# Reading a minibinder's interface with an ArsR-type protein

A tryptophan, with its broad double ring, stands out among the largely nonpolar helical residues of this site. The target is an HTH arsR-type domain-containing protein, and the binder is a 73-residue minibinder.

Target sequence: MKNAAVLAERTGALDRDPSDGRTRDRVAQLLLQYGSATTNELSEALGLSCAAIRRHLDAMLGDGLVEAREQSVRGPRGRGRPAKVFSLTESARESFPHAYDGLATAALRWIAQHGGPAAVSAFATAQLAALEERCRAAMLEAGDDTLARAKALASALTAEGYAAGASTIASGGQLCQHHCPVAHVAAEFPQLCEAETQVISRLVGTHVQRLATIANGDGVCTTHIPTRRPLDKPAQHQTDHDKTTGS

Starting binder: MSKKEQLKQMASFIFHIIKAMLAIADAPAKKPKGGDGDSADSRKKLKKMPKEPAELIKALLKVYIQMLKLAKS

The two are predicted to dock like this:
């Protein structure tokens, strides 16, 4: 009887830090890509020792994230067991992006069919409500300047894990978001991006235009935030500004 | 940014999908946690909750639980 907990303890039980979670994610992604893999294959791909990989695989076995199938592979002698081939369990595969996207899409189709377009829009708004309020709270000191609010919103979104930035272009500001965890779902249900656009508009305080979305296959979500340079900024002036003094 | 944060965001999205489906179905489900409403409606049986929505909710719950497990480190 294999005892993953005992093996984990023997190979470094005191090292239960966040790095274990990141390595698990990388192992899971490789198993998703390869379909299945041996400890040696994972060791080579990740640059970790086989002992480290086995420790993570044993923990993932215990958590129901992987399953093992024994294959006779001519492994080195010694304490190693015959090589095992590992793959994600069906449950774990369902939790990764491709399974997640398919299930979420099917569920949203059901919502649309039985609750109508209004139910999809209500879901999209409700799903964003807590995020909107946290961002609003984080932006309390941003003032009324639209570009300053866009930068504050980008910072608030980044604090929420969305990898956002704001920049200035000739016609105003742009908010860029480099991550969309629901991009595949949003491709079929544009209400998701529309609801987010409305959240951005409410938080920055003006009408905005969504220019690009990851859902449509773009590399980034881009929202244009129109502004006009006040004529009296140079105005500005003048003292330094009026026309002759104006810039 | 981190995979852990991405998993938490996806889990929250899944949770809201389940809430929306239950509200439409009028299922008297135990509320999962904090703040969700369950008010659905009389088409709740949905013809005995055809296999699709019941199986979708079950699969979504499995995904939700696994995402929380994966994010918990």
């Amino acid at each position: 009887m294999k005892n993953a907990a005992v093996l984990a303890e023997r190979t470094g039980a005191l090292d239960r830090d966040p790095s274990d979670g990141r390595t698990r994610d990388r192992v899971a992604q490789l198993l998703l890509q390869y379909g299945s893999a041996t400890t040696n294959e994972l060791s080579e791909a990740l640059g970790l020792s086989c002992a480290a990989i086995r420790r993570h695989l044993d923990a993932m076995l215990g958590d129901g994230l992987v399953e093992a199938r024994e294959q006779s592979v001519r492994g080195p002698r010694g304490r190693g067991r015959p090589a095992k081939v590992f793959s994600l369990t069906e449950s774990a595969r369902e939790s990764f992006p491709h399974a997640y996207d398919g299930l979420a899409t099917a569920a949203l189709r059901w919502i649309a069919q039985h609750g109508g377009p209004a139910a999809v829009s209500a879901f999209a708004t409700a799903q964003l409500a807590a995020l909107e309020e946290r961002c609003r709270a984080a932006m309390l000191e941003a003032g009324d300047d639209t570009l300053a609010r866009a930068k504050a919103l980008a910072s608030a979104l980044t604090a929420e894990g969305y990898a956002a930035g704001a920049s200035t272009i000739a016609s105003g500001g742009q908010l860029c978001q480099h991550h969309c965890p629901v991009a595949h779902v949003a491709a079929e249900f544009p209400q998701l991006c529309e609801a987010e656009t409305q959240v951005i508009s409410r938080l920055v305080g003006t009408h905005v235009q969504r220019l690009a979305t990851i859902a449509n296959g773009d590399g980034v979500c881009t929202t244009h935030i129109p502004t006009r340079r006040p004529l009296d900024k140079p105005a500005q002036h003048q003292t330094d500004h009026d026309k002759t003094t104006g810039s | 940014m981190s995979k852990k944060e991405q998993l938490k965001q996806m889990a929250s999205f899944i949770f809201h999908i389940i809430k929306a489906m239950l509200a439409i179905a009028d299922a008297p489900a135990k509320k999962p946690k904090g703040g969700d409403g369950d008010s659905a409606d009389s088409r709740k049986k949905l013809k005995k909750m055809p296999k699709e929505p019941a199986e979708l909710i079950k699969a979504l719950l499995k995904v939700y639980i696994q995402m929380l497990k994966l994010a918990k480190s």

The binder's first helix lies against target Phe123, and both its first and third helices reach target Tyr100 and Trp110. All structures and outcomes here come from comparing computed models, not from measurements.

Each variant is compared with the reference, the best design so far. Replacements are always in the binder, and the residues they touch belong to the target.

## Met21→Tyr + Val63→Asn + Leu70→Met

Q: A colleague expects this variant to bind more poorly than the reference. Does the prediction agree?

A: No, predicted binding is comparable. Tyr21 keeps Trp110 but loses Ala107 and Ile111. Asn63 adds hydrogen bonds to Arg93 and the Leu32 backbone, while Met70 reaches Arg93 and Glu94. Gains may offset losses.

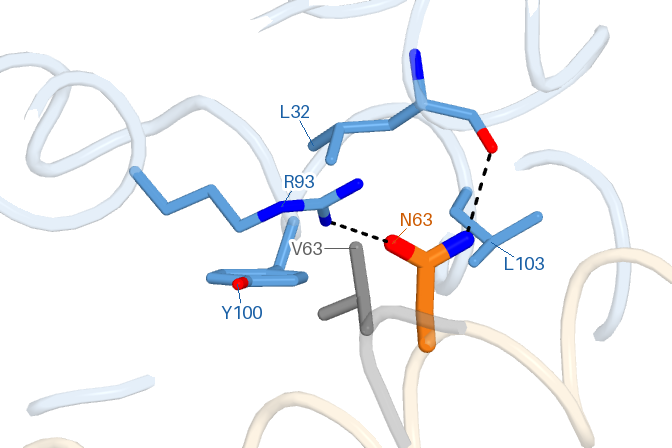
Val63→Asn (old side chain gray, new orange) with target Leu32, Arg93, Tyr100 and Leu103 in blue. In every panel, a dashed line is a polar contact in that particular model; only those that persist from model to model count as bonds in the text.

## Gln9→Arg + Pro53→Met

Q: Is this variant predicted to strengthen or weaken binding?

A: Neither; it stays about the same. Arg9 trades a hydrogen bond to the Glu160 backbone for a salt bridge with that residue, but nearby, positively charged Arg134 may cancel the benefit. Met53 touches Trp110, as proline does.

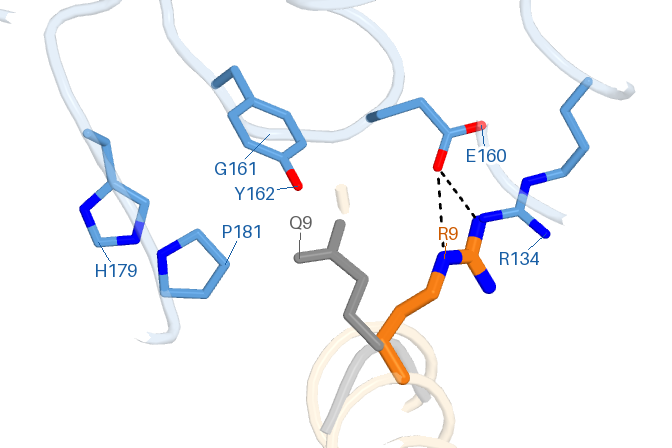
Gln9→Arg with target Arg134, Glu160 and Tyr162.

## Leu7→Glu + Phe13→Tyr + Leu60→Phe

Q: How would you describe the impact of these replacements?

A: Strongly negative, by prediction. Tyr13 loses Val185 and Leu192, perhaps because its hydroxyl suits that nonpolar patch poorly. Phe60 adds Ala107, and Glu7 has no steady partner. No single replacement can be blamed.

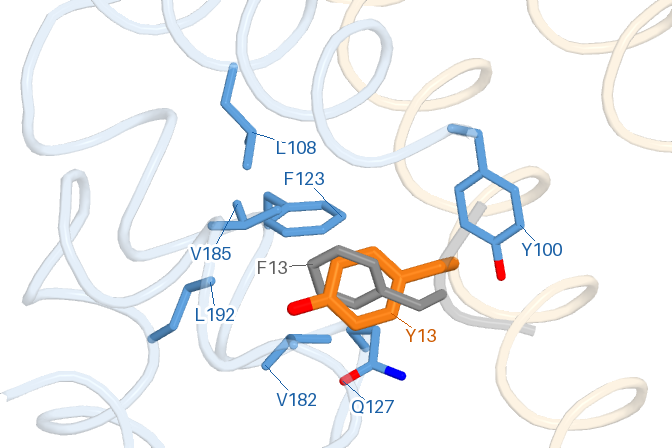
Phe13→Tyr with target Phe123, Val182, Val185 and Leu192.

## Pro53→Tyr + Gln66→Tyr

Q: Evaluate this pair: better binder, worse binder, or equivalent?

A: A far worse binder in the model. Yet Tyr53 keeps Trp110 and adds His114, while Tyr66 reaches Arg93. The binder shifts, but its contacts do not explain the decline.

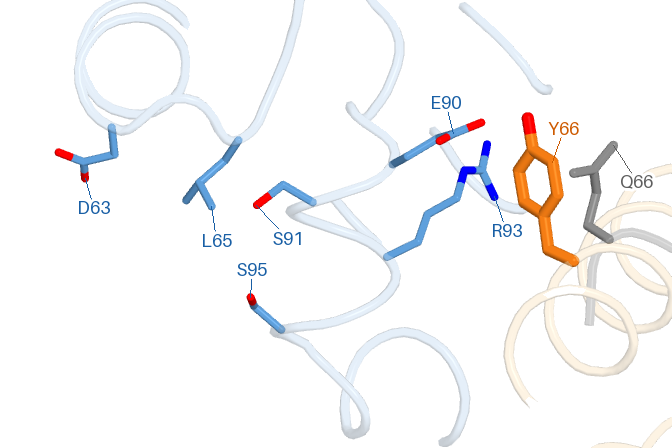
Gln66→Tyr with target Glu90, Arg93 and Ser95.

## Pro53→Val + Leu56→Val

Q: Is my colleague right to expect poorer binding from these valines?

A: Yes, predicted binding is weaker. Val53 retains Trp110, but Val56 gives up Ala106 and only grazes Leu103 and Ala107. Valine may be too short at position 56.

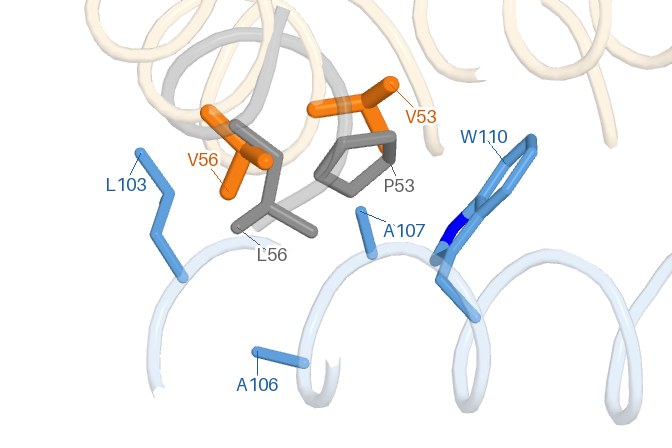
Pro53→Val + Leu56→Val with target Leu103, Ala106, Ala107 and Trp110.

## Met21→Tyr + Leu70→Gln

Q: Should we expect stronger or weaker binding here?

A: Much weaker, the model predicts. Tyr21 again loses Ala107 and Ile111, and Gln70 merely brushes Glu94. The same tyrosine is tolerated alongside Asn63 and Met70, so their contacts may compensate for it, or Gln70 may carry its own cost.

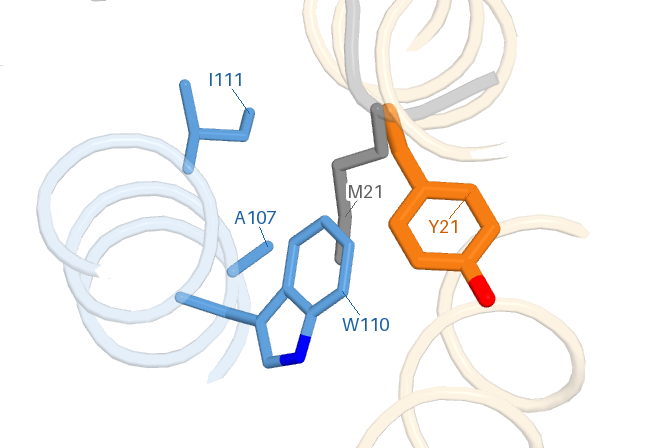
Met21→Tyr with target Ala107, Trp110 and Ile111.

## Val63→Met + Met67→Phe

Q: What impact does this pair have on predicted binding?

A: Positive, most likely. Met63 keeps Tyr100 and extends to Leu103, while Phe67 sets an aromatic ring against Tyr100. Together they plausibly cover this nonpolar surface more fully. Both carry forward into the new reference.

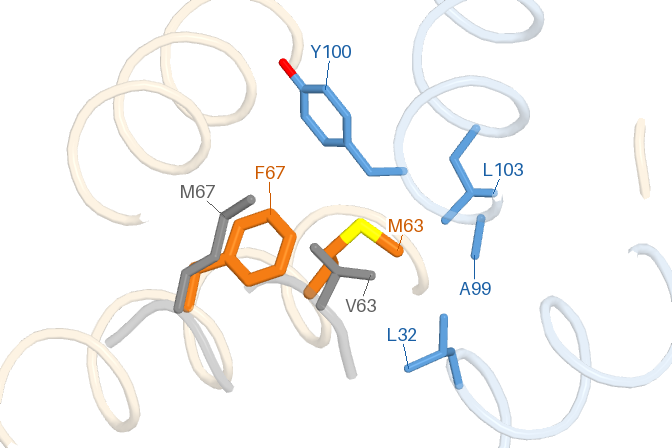
Val63→Met + Met67→Phe with target Ala99, Tyr100 and Leu103.

## Gln9→Arg + His16→Asn + Ala59→Glu

Q: Is this variant better, worse, or equivalent?

A: Equivalent, by prediction. Arg9 again pairs with Glu160 beside Arg134. Asn16 loses Ala126 but hydrogen-bonds to Gln127, and Glu59 keeps Leu103 while losing Gln33. The reference stands.

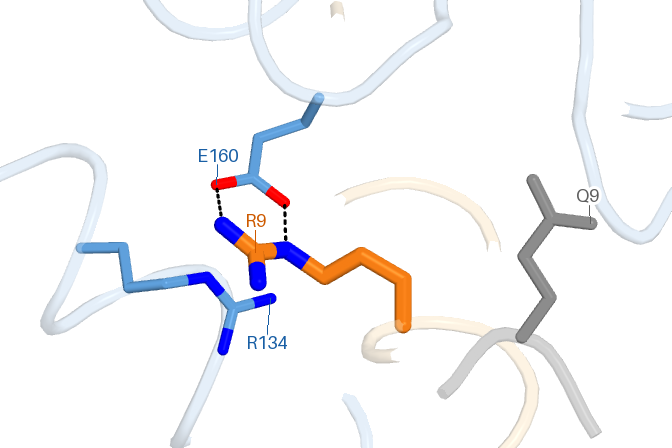
Gln9→Arg with target Arg134 and Glu160.

## His16→Glu + Arg43→Gln + Ala59→Ile

Q: My colleague suspects this variant binds more poorly. What is your opinion?

A: Your colleague is right about the prediction, which is far worse. Glu16 loses Ala126, Ile59 loses Gln33, and Gln43 makes no lasting contact. A negative charge beside Phe123 may be costly where neutral asparagine is tolerated, though Ile59 could also contribute.

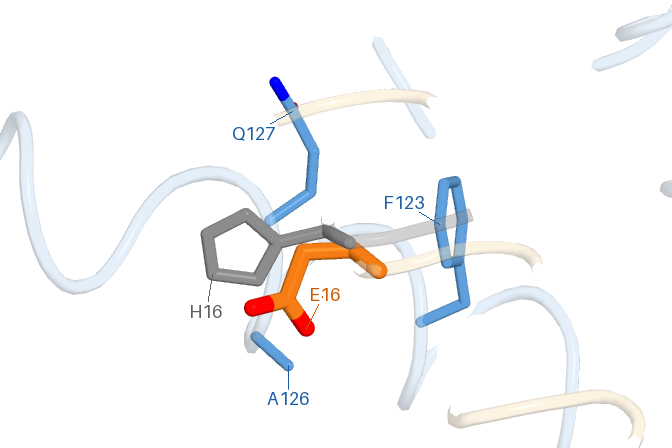
His16→Glu with target Phe123, Ala126 and Gln127.

## Gln9→Arg + His16→Asn

Q: Are these replacements predicted to strengthen or weaken binding?

A: Neither. The Glu160 salt bridge and Gln127 hydrogen bond reappear without net benefit. The outcome is similar with or without binder Glu59, suggesting that replacement matters little.

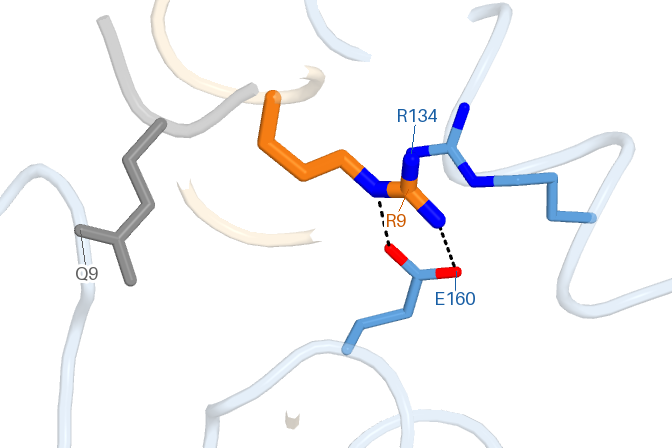
Gln9→Arg with target Arg134 and Glu160.

## Gln9→Arg + Ile17→Leu + Pro53→Met

Q: How would you describe this combination's impact?

A: Positive, according to the model. Leu17 keeps Ala104 and Phe123 and adds Ala107 and Leu108. Arg9 pairs with Glu160, and Met53 rests against Trp110. Those two replacements made little difference to the starting design, so leucine's shape is the likeliest cause, although the background has since changed. All three enter the new reference.

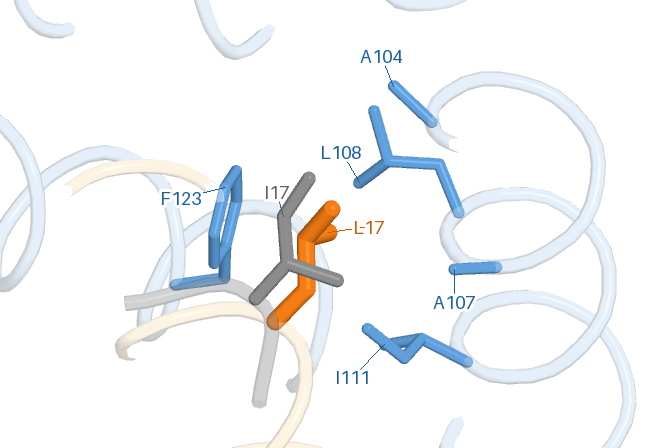
Ile17→Leu with target Ala104, Ala107, Leu108 and Phe123.

## Met10→Glu + Leu60→Ala + Lys69→Ala

Q: Evaluate this variant: better, worse, or equivalent?

A: Equivalent in predicted binding. Glu10 still meets Tyr100, and position 69 remains without a steady partner. Ala60 loses Ala107 and scarcely reaches Leu103, but binder Met21 and Leu56 pick up Ala107, possibly compensating.

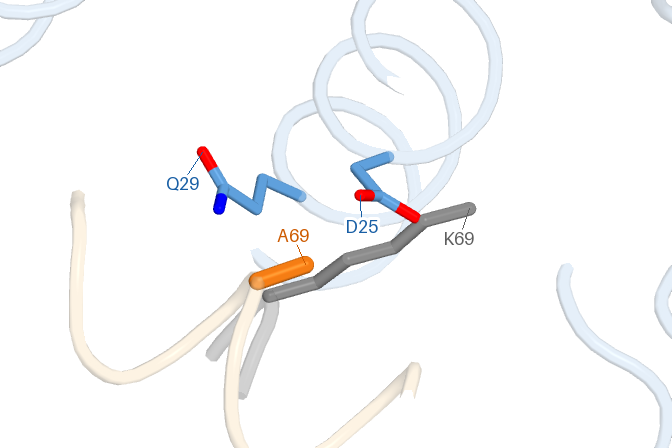
Lys69→Ala with target Asp25 and Gln29.

## Leu17→Asn + Phe67→Lys

Q: Is it true, as my colleague thinks, that this variant binds more poorly?

A: Yes, it is predicted to be far worse. The model cannot place the binder reliably, so new contacts are unknown. Both replacements put polar groups where nonpolar side chains met the target, around Phe123 and Tyr100, which probably undermines the interface.

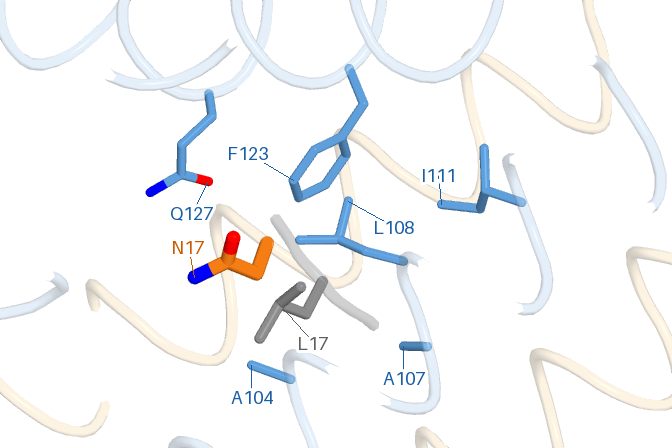
Leu17→Asn with target Ala104, Ala107, Leu108 and Phe123.

## Ala59→Glu + Lys69→Arg

Q: Does predicted binding strengthen or weaken with this pair?

A: Neither; it holds roughly level. Glu59 preserves the Leu103 contact. Arg69 only skims Glu44, apparently too lightly for their opposite charges to matter.

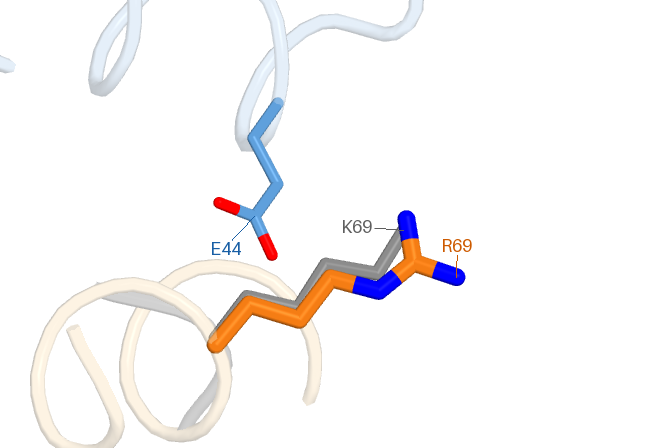
Lys69→Arg with target Glu44.

## Ser12→Glu + His16→Asn + Gln66→Leu

Q: What impact would you expect from these replacements?

A: Negligible, by prediction. Glu12 gains a salt bridge with Arg134, and Leu66 meets Phe96. Asn16 hydrogen-bonds to Gln127, whereas histidine in this reference bonds to the Ala126 backbone. Added contacts need not improve a design.

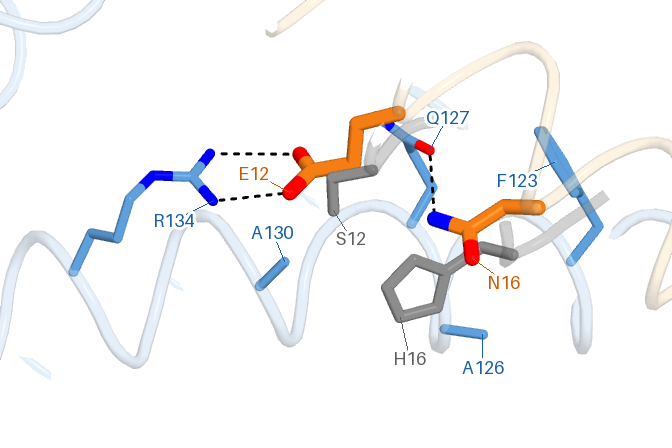
Ser12→Glu + His16→Asn with target Phe123, Ala126, Gln127 and Arg134.

## Met10→Arg + His16→Asn + Ser42→Ala

Q: Does this make a better, worse, or equivalent binder?

A: An equivalent one in the model. Arg10 keeps Tyr100 and adds Pro97, Asn16 repeats its hydrogen-bond exchange, and Ala42 has no stable contact. Position 10 accepts either charge, perhaps because the side chain's carbon stem supplies the contact.

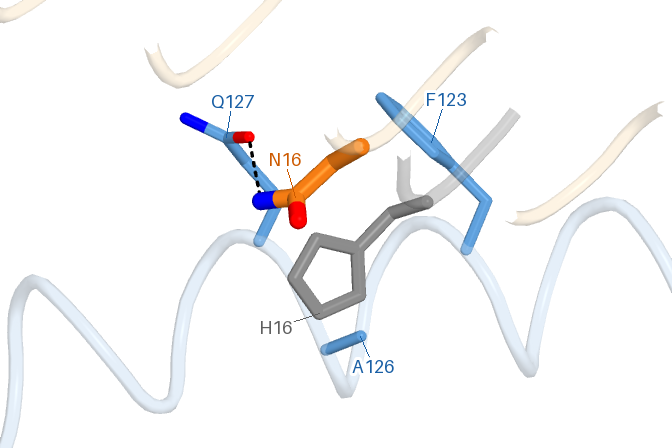
His16→Asn with target Phe123, Ala126 and Gln127.

## Glu5→Gln + Ser73→Gln

Q: My colleague expects poorer binding from this pair. Do you agree?

A: No, computed binding is comparable. Neither position touches the target consistently, before or after replacement, which probably explains why.

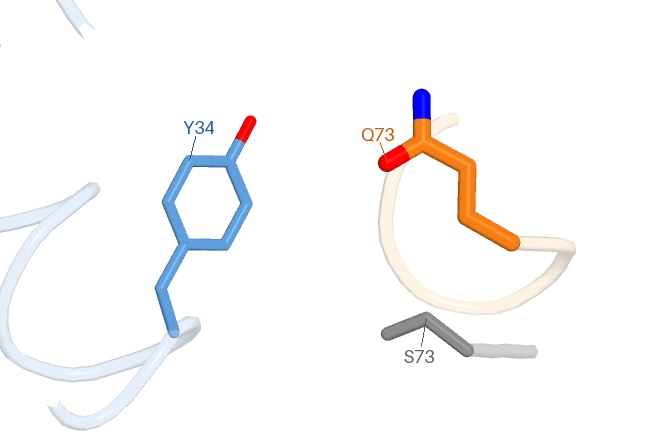
Ser73→Gln with target Tyr34.

## What the target wants from a binder

The best design overall carries Gln9→Arg + Ile17→Leu + Pro53→Met + Val63→Met + Met67→Phe. It is predicted to bind better than the start, with a confidently modelled interface.

Final binder: MSKKEQLKRMASFIFHLIKAMLAIADAPAKKPKGGDGDSADSRKKLKKMPKEMAELIKALLKMYIQFLKLAKS

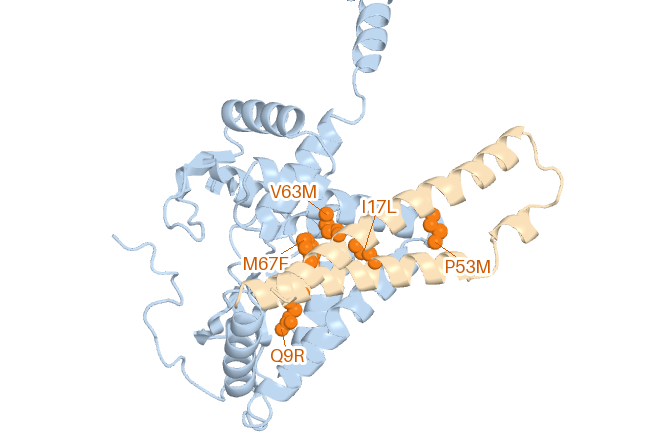
The final complex, with the target pale blue, the binder pale orange and replaced side chains as orange spheres.

The predictions favor well-fitted nonpolar side chains along two binder helices. On the first, leucine at 17 sits among target Ala104, Ala107, Leu108 and Phe123. Binder Phe13 also meets Phe123, while binder Met21 and Ile24 cover target Trp110 and Ile111. On the third helix, methionine at 63 and phenylalanine at 67 are favored together against target Tyr100, and leucine at 56 appears worth keeping.

Other binder positions allow more choice: glutamine or arginine at 9, histidine or asparagine at 16, proline or methionine at 53, and even glutamate at 10 or 59. Added salt bridges show no clear predicted benefit of their own.

The predictions disfavor making positions 17 and 67 polar together. They also suggest caution with tyrosine at 13 or 21, paired tyrosines at 53 and 66, glutamate at 16 and valine at 56, although each warning comes from a variant with several replacements.